# A minibinder at the strands and loops of an endonuclease

Target endonuclease: MIHPKLEIVPTDSCIEWTGAHHKNGYGVISLNRKVAHELGVSRVQFVHRASYMQHKGPIPSGLVVRHTCDNKRCYNPEHLLLGTQKDNADDAVERGLSKRN

Starting design, a 76-residue minibinder: SVEAIESALEPSFLREFGMGGVSEETKRRAREILLSYPDINEGVLGEVVADLRKIGFSRENASDIVEFIIMSNRHQ

Predicted starting complex, target first:
């Protein structure tokens, strides 16, 4: 377990982070220092990345965690998948944040 | 980026990382310090942390601020 605030009841709906967030919309969470050390990560995390690590597994170097729901504050692991920074930009365009179709 | 700096000084961020008691004057000085760096990255992390410590942030709190800004810039 990475953080008790990231425990969830399974649902198909978005699970909204109500804590701290960046002006770009992503939620921000602080990890316990021992947990961050054991995982080899910064204790400062975007919530969706921390939720992915807690529920799905390690994030390979060079990859980002992306939302399928376009809700930047959502941390439902069913709405999270791995990709590259290019994939993240392409998904945003496809969903109309910077539409190209 | 200015957005990352402003986010690091938002009340909700400061509370999340144990800095909810930071005065408005200290926040103003922190903003000036952070904006004085054209690019906050791993190469200047120690220098920015040291500057923030001079105005009253603990090493841990200063590190959290700088690491957040670096993380925020990298995610874009």
């Amino acid at each position: 377990m990475i953080h008790p605030k990231l425990e969830i009841v399974p649902t198909d709906s978005c699970i909204e982070w109500t804590g701290a967030h960046h002006k770009n919309g992503y939620g921000v969470i602080s990890l316990n220092r021992k947990v961050a050390h054991e995982l080899g990560v910064s204790r400062v995390q975007f919530v969706h990345r921390a939720s992915y690590m807690q529920h799905k597994g390690p994030i390979p170097s060079g990859l980002v965690v992306r939302h399928t729901c376009d809700n930047k504050r959502c941390y439902n692991p069913e709405h999270l998948l791995l990709g590259t920074q290019k994939d993240n930009a392409d998904d945003a365009v496809e969903r109309g944040l910077s539409k190209r179709n | 980026s200015v957005e990352a700096i402003e986010s690091a000084l938002e009340p909700s961020f400061l509370r999340e990382f144990g800095m909810g008691g930071v005065s408005e004057e200290t926040k103003r000085r922190a903003r000036e310090i952070l904006l004085s760096y054209p690019d906050i990255n791993e190469g200047v992390l120690g220098e920015v942390v040291a500057d923030l410590r001079k105005i009253g942030f603990s090493r841990e709190n200063a590190s959290d601020i700088v690491e957040f800004i670096i993380m925020s810039n990298r995610h874009q």

The site consisted of target strands bearing Val28, Ser30, Val44 and Phe46, flanked by a loop from Gly19 to Tyr26 and another carrying Ser42 and Arg43. Binder helices 2 and 5 lay against the strands, and helix 1 met the target's His22 and Lys23. All structures and binding outcomes here were computed by a model, and none was measured experimentally. Edits always name binder residues, and each design was made from the running best and compared with it.

## Helices 2 and 5 against the strands

Phe17→Leu + Arg74→Lys was predicted to be neutral. Phe17 had covered the target's Val28, Ser30 and Val44, whereas the smaller leucine reached only Val44. In helix 5, Lys74 merely grazed the target's Gln85, to which Arg74 had made a backbone hydrogen bond. These losses apparently cost little, but the starting design remained the running best.

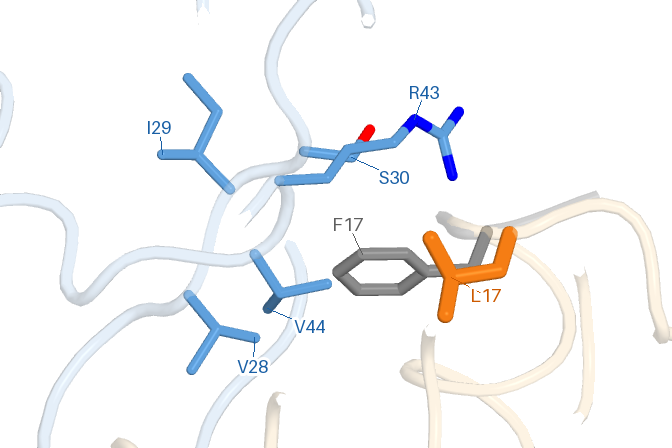
Phe17→Leu near target Val28, Ser30 and Val44, with the old side chain in gray, the new in orange and target residues in blue. Throughout, dashed lines are the polar contacts of just the one model drawn; the text counts only contacts that most of the models share.

With Glu16→Thr, predicted affinity decreased. The helix 2 glutamate had hydrogen-bonded to the side chain and backbone of the target's Ser30, and without it the binder could not be placed reliably. Threonine is uncharged and branches close to the backbone, so it may be a poor substitute for a carboxylate here.

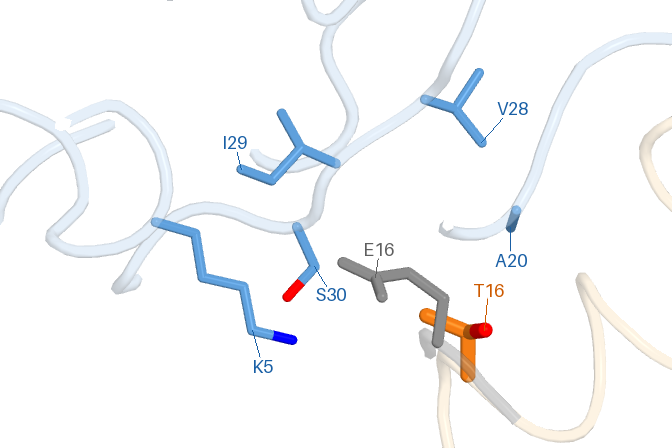
Glu16→Thr with target Ala20, Val28, Ile29 and Ser30.

Phe17→Tyr + His75→Ile was computed to be unfavorable. Phe17 had rested on the target's strands and His75, in helix 5, against target Tyr26. The new complex was too uncertain to read, so either the added hydroxyl or the branched isoleucine could have been responsible.

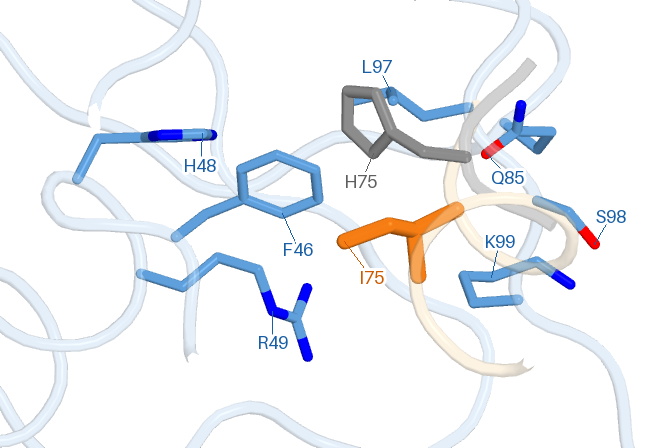
His75→Ile with target Phe46, His48, Arg49 and Gln85.

The predicted effect of Ala4→Asn + Phe68→Trp was negative. Ala4, in helix 1, had only brushed the target's His22, while Phe68, in helix 5, sat among target His22, Val28 and Val44. No dependable binding mode emerged. Crowding by the larger indole is plausible, although the asparagine cannot be excluded.

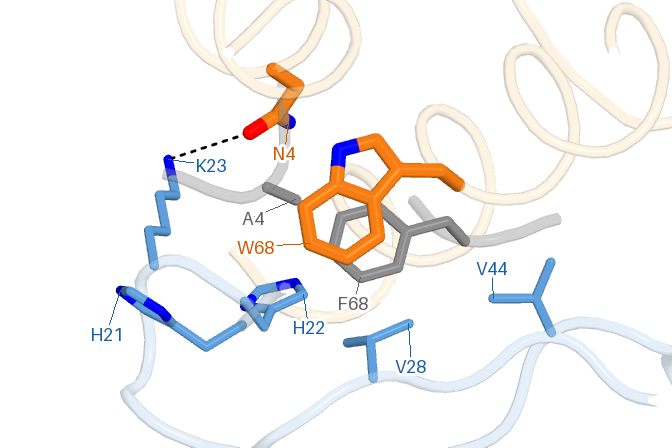
Phe68→Trp and Ala4→Asn with target His22, Lys23, Val28 and Val44.

Glu6→Asp + Phe68→Met was predicted to be beneficial, and became the running best. Asp6, in helix 1, stayed against the target's Lys23, and Met68 kept the ring's partners, target His22, Val28 and Val44. Nearby, binder Phe17 gained target Ile29, and binder Glu67 met Val44 as Asp64 left it. A flexible methionine may have let the helices settle more closely, though the two edits were never separated.

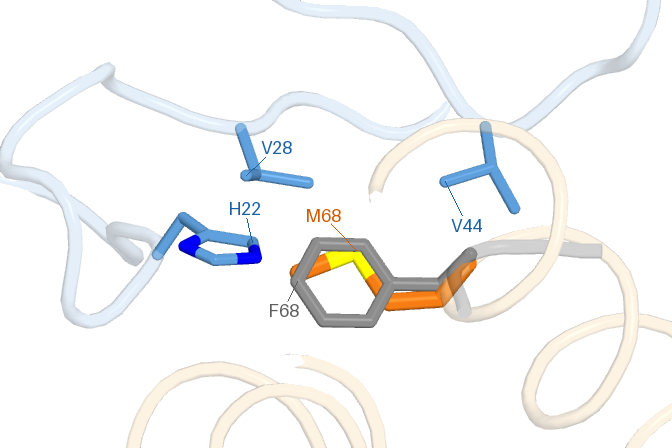
Phe68→Met among target His22, Val28 and Val44.

## The edges of the site, from Ala20 to Tyr26

Predicted affinity decreased sharply with Ser12→Glu + Glu16→Gln. Both original helix 2 residues had touched the target's Ala20, and Glu16 also held its hydrogen bonds to target Ser30. The model found no convincing arrangement for the edited binder. Glutamine keeps glutamate's shape without its charge, which may matter, but the new acid at position 12 confounds that reading.

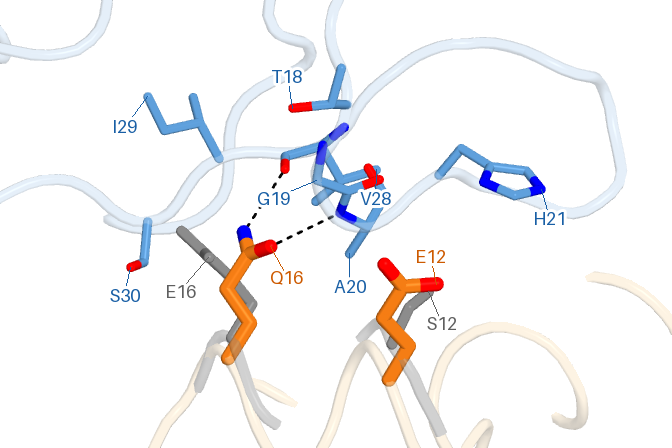
Glu16→Gln and Ser12→Glu with target Gly19, Ala20, His21 and Ser30.

Glu16→Phe was predicted to be strongly deleterious. A bulky ring cannot reproduce the glutamate's hydrogen bonds to target Ser30, and the binder's placement again became uncertain. As a single edit, it suggested that this spot beside target Ala20 suits a polar, probably acidic, group.

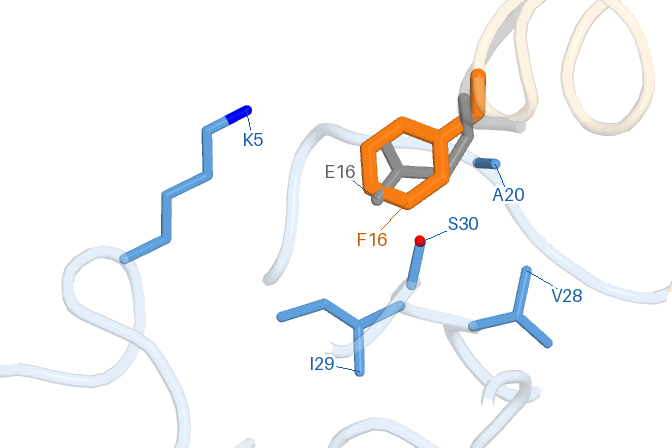
Glu16→Phe with target Lys5, Ala20, Ile29 and Ser30.

For Ala4→Tyr + Ser7→Tyr, both in helix 1, the predicted effect was negative. Ser7 had hydrogen-bonded to the target's His22 and the backbone of Lys23. Tyr7 only leaned on Lys23, and Tyr4 found no lasting partner. The salt bridge to target Lys23 passed from binder Glu10 to Glu3, hinting that the rings had shifted the helix.

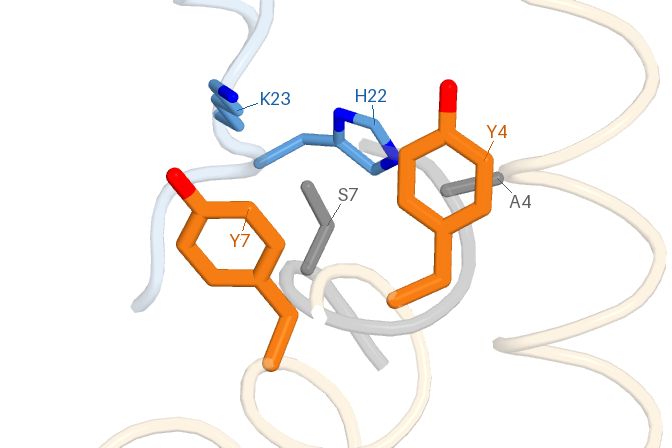
Ser7→Tyr and Ala4→Tyr beside target His22 and Lys23.

With His75→Met, predicted affinity increased, and this design became the running best. Methionine lay against the target's Tyr26 and Phe46, just as histidine had in the previous running best, so the contacts alone do not explain the gain. A pliable, nonpolar thioether may suit those aromatic rings better than a polar imidazole.

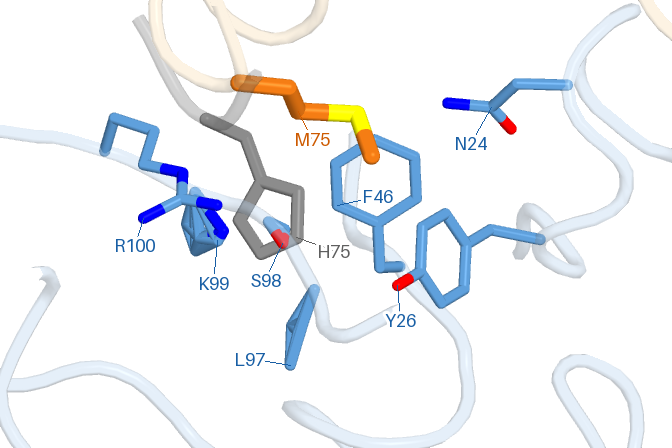
His75→Met with target Asn24, Tyr26 and Phe46.

Glu16→Asp was computed to be favorable and was carried forward. The shorter acid gave up the hydrogen bonds to target Ser30 and bonded to the backbone of target Ala20 instead. Binder Met71 also gained target Val28, while binder Phe17 lost target Arg43. Taken with the threonine, glutamine and phenylalanine designs, this suggested that the carboxylate mattered more than Ser30 as its partner.

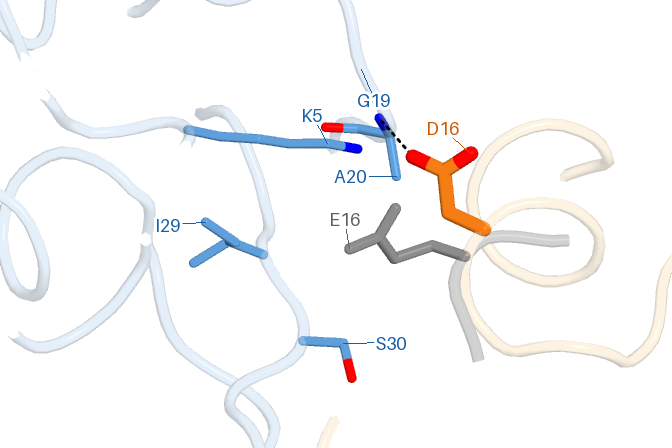
Glu16→Asp with target Gly19, Ala20, Ile29 and Ser30.

Ser7→Glu + Ser12→Ala had a large negative predicted effect. The serines had tied helices 1 and 2 to one target loop, Ser7 through His22 and Lys23, and Ser12 through the backbone of His21. With both hydroxyls gone, no trustworthy complex was obtained, and the share of each edit is unknown.

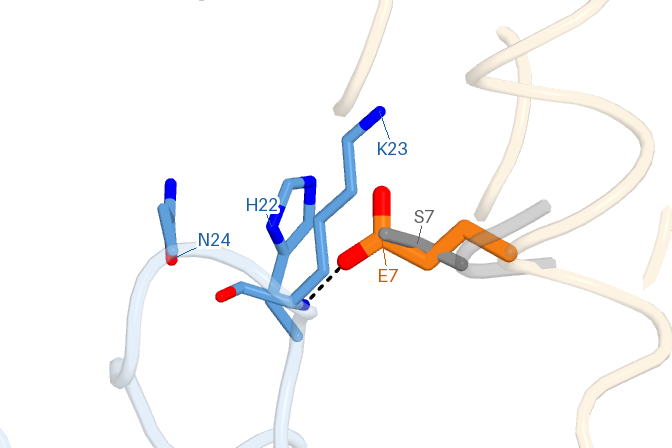
Ser7→Glu beside target His22, Lys23 and Asn24.

## Around Ser42, Arg43 and Val44

Predicted affinity increased with Ala4→Ser + Glu67→Asp, making this the running best. Asp67, in helix 5, kept the contact with target Val44 and formed a hydrogen bond to target Ser42, which Glu67 had made at the start but since lost. Ser4 had no consistent partner, and binder Met71 lost target Val28. The restored bond is a plausible cause, although neither edit was tried alone.

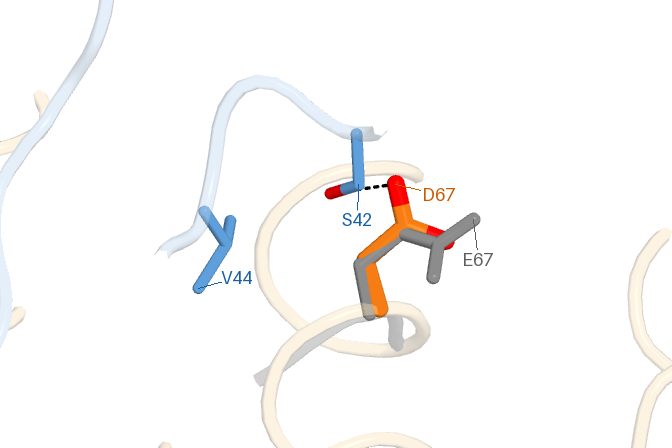
Glu67→Asp with target Ser42 and Val44.

Glu3→Ala + Phe17→Tyr was computed to be highly unfavorable. In helix 1, Glu3 had rested against target His22, whereas alanine only skimmed Lys23. Tyr17 kept target Val28, Ser30 and Val44 and added hydrogen bonds to the backbone of Ile29 and Ser30. Burying a hydroxyl can cost more than such bonds repay. That would fit both Tyr17 designs, but each carried a second edit.

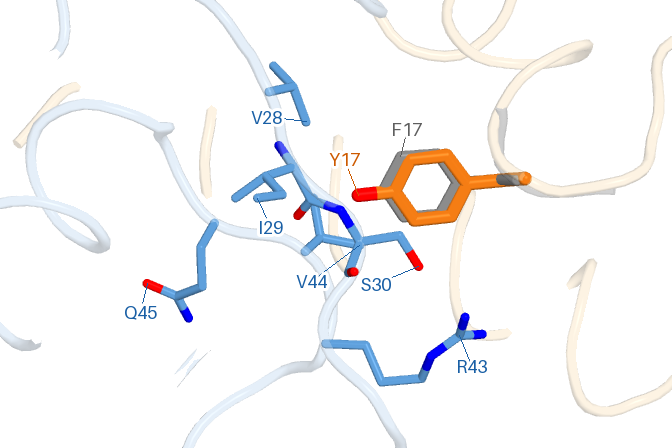
Phe17→Tyr with target Val28, Ile29, Ser30 and Val44.

Asp64→Asn produced a steep decrease in predicted affinity. The helix 5 aspartate had formed a salt bridge with the target's Arg43, while asparagine kept only the contact with target Val44. Because the two side chains are nearly the same size, the loss most likely reflects the missing charge.

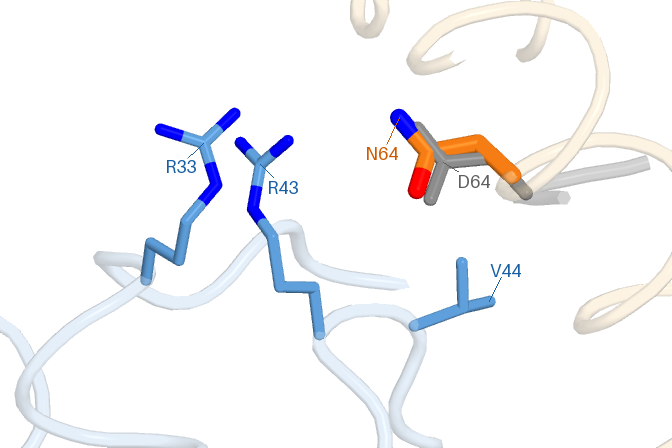
Asp64→Asn with target Arg33, Arg43 and Val44.

## The loop bearing His22

Ser72→Ala was predicted to be deleterious. Alanine still touched the target's His22 but could not make the hydrogen bond that this helix 5 serine had supplied. Binder Ser7 also lost its bond to His22, and binder Glu3 lost contact with it, so the hydroxyl may have helped orient the histidine toward helix 1.

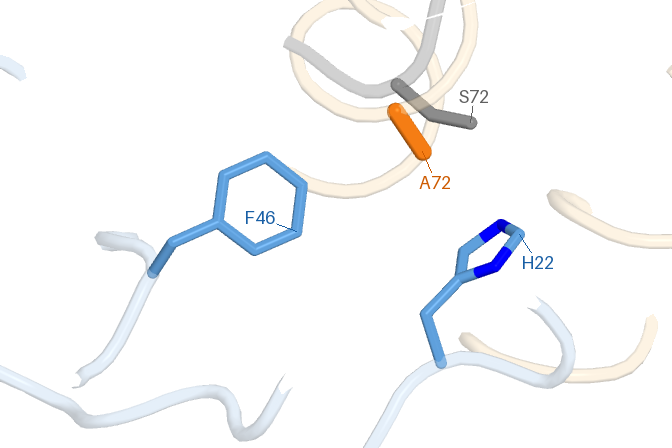
Ser72→Ala with target His22 and Phe46.

Ser12→Gln + Ser72→Ala left predicted affinity essentially unchanged, and the running best stood. Ala72 brought the same losses around target His22, although binder Ser4 now hydrogen-bonded to it. Gln12 exchanged serine's bond to the target's His21 backbone for one to the Thr18 backbone, and lay along Gly19 and Ala20. Since Ser72→Ala alone had been computed to be unfavorable, the glutamine appears to have compensated.

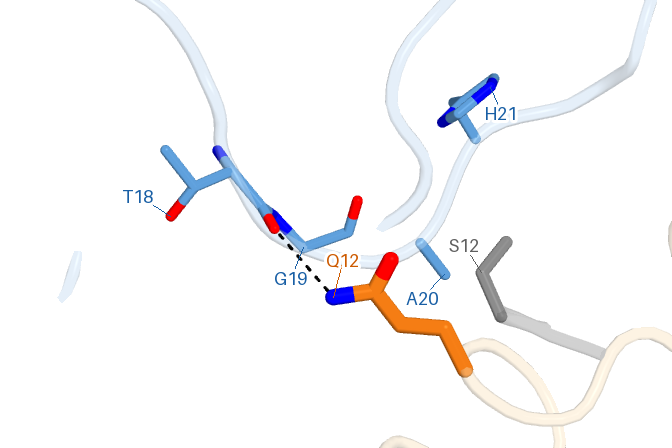
Ser12→Gln with target Thr18, Gly19, Ala20 and His21.

## What the endonuclease wants from a binder

The best design overall carried Ala4→Ser + Glu6→Asp + Glu16→Asp + Glu67→Asp + Phe68→Met + His75→Met. Its predicted affinity was far higher than that of the starting design, and its interface was modelled with confidence.

Final sequence: SVESIDSALEPSFLRDFGMGGVSEETKRRAREILLSYPDINEGVLGEVVADLRKIGFSRENASDIVDMIIMSNRMQ

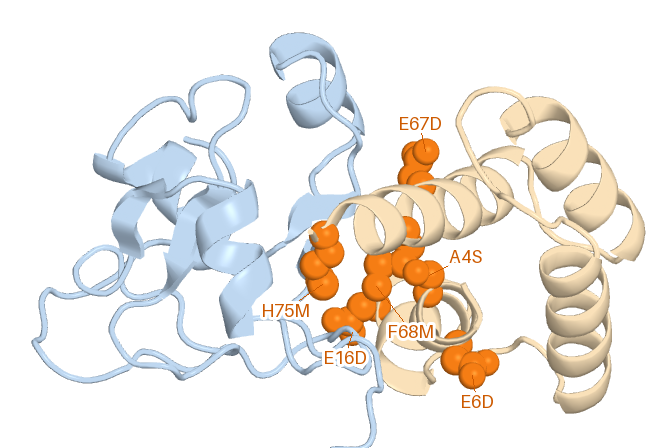
The final complex, with the target in pale blue, the binder in pale orange and side chains that differ from the start as orange spheres.

The predictions favor a nonpolar center, with binder Phe13, Phe17, Met68 and Met71 covering the target's strands around Val28 and Val44, and binder Met75 against target Tyr26 and Phe46. Methionine had the clearest support at position 75, and leucine appeared tolerable at 17.

Around that center, they favor short acids: binder Asp64 for the charge of target Arg43, Asp16 for the target's Ala20 backbone and, less certainly, Asp67 for target Ser42. The target's His22 loop is best met by small hydroxyls at binder positions 7 and 72, with Glu10 pairing with target Lys23. Binder position 12 can hydrogen-bond to the target backbone through serine or glutamine.

The predictions argue most clearly against removing the charge at binder position 16 or 64, or the hydroxyl at 72. On the weaker evidence of paired edits, they also discourage tyrosine at 17, tryptophan at 68, isoleucine at 75 and larger side chains at 7.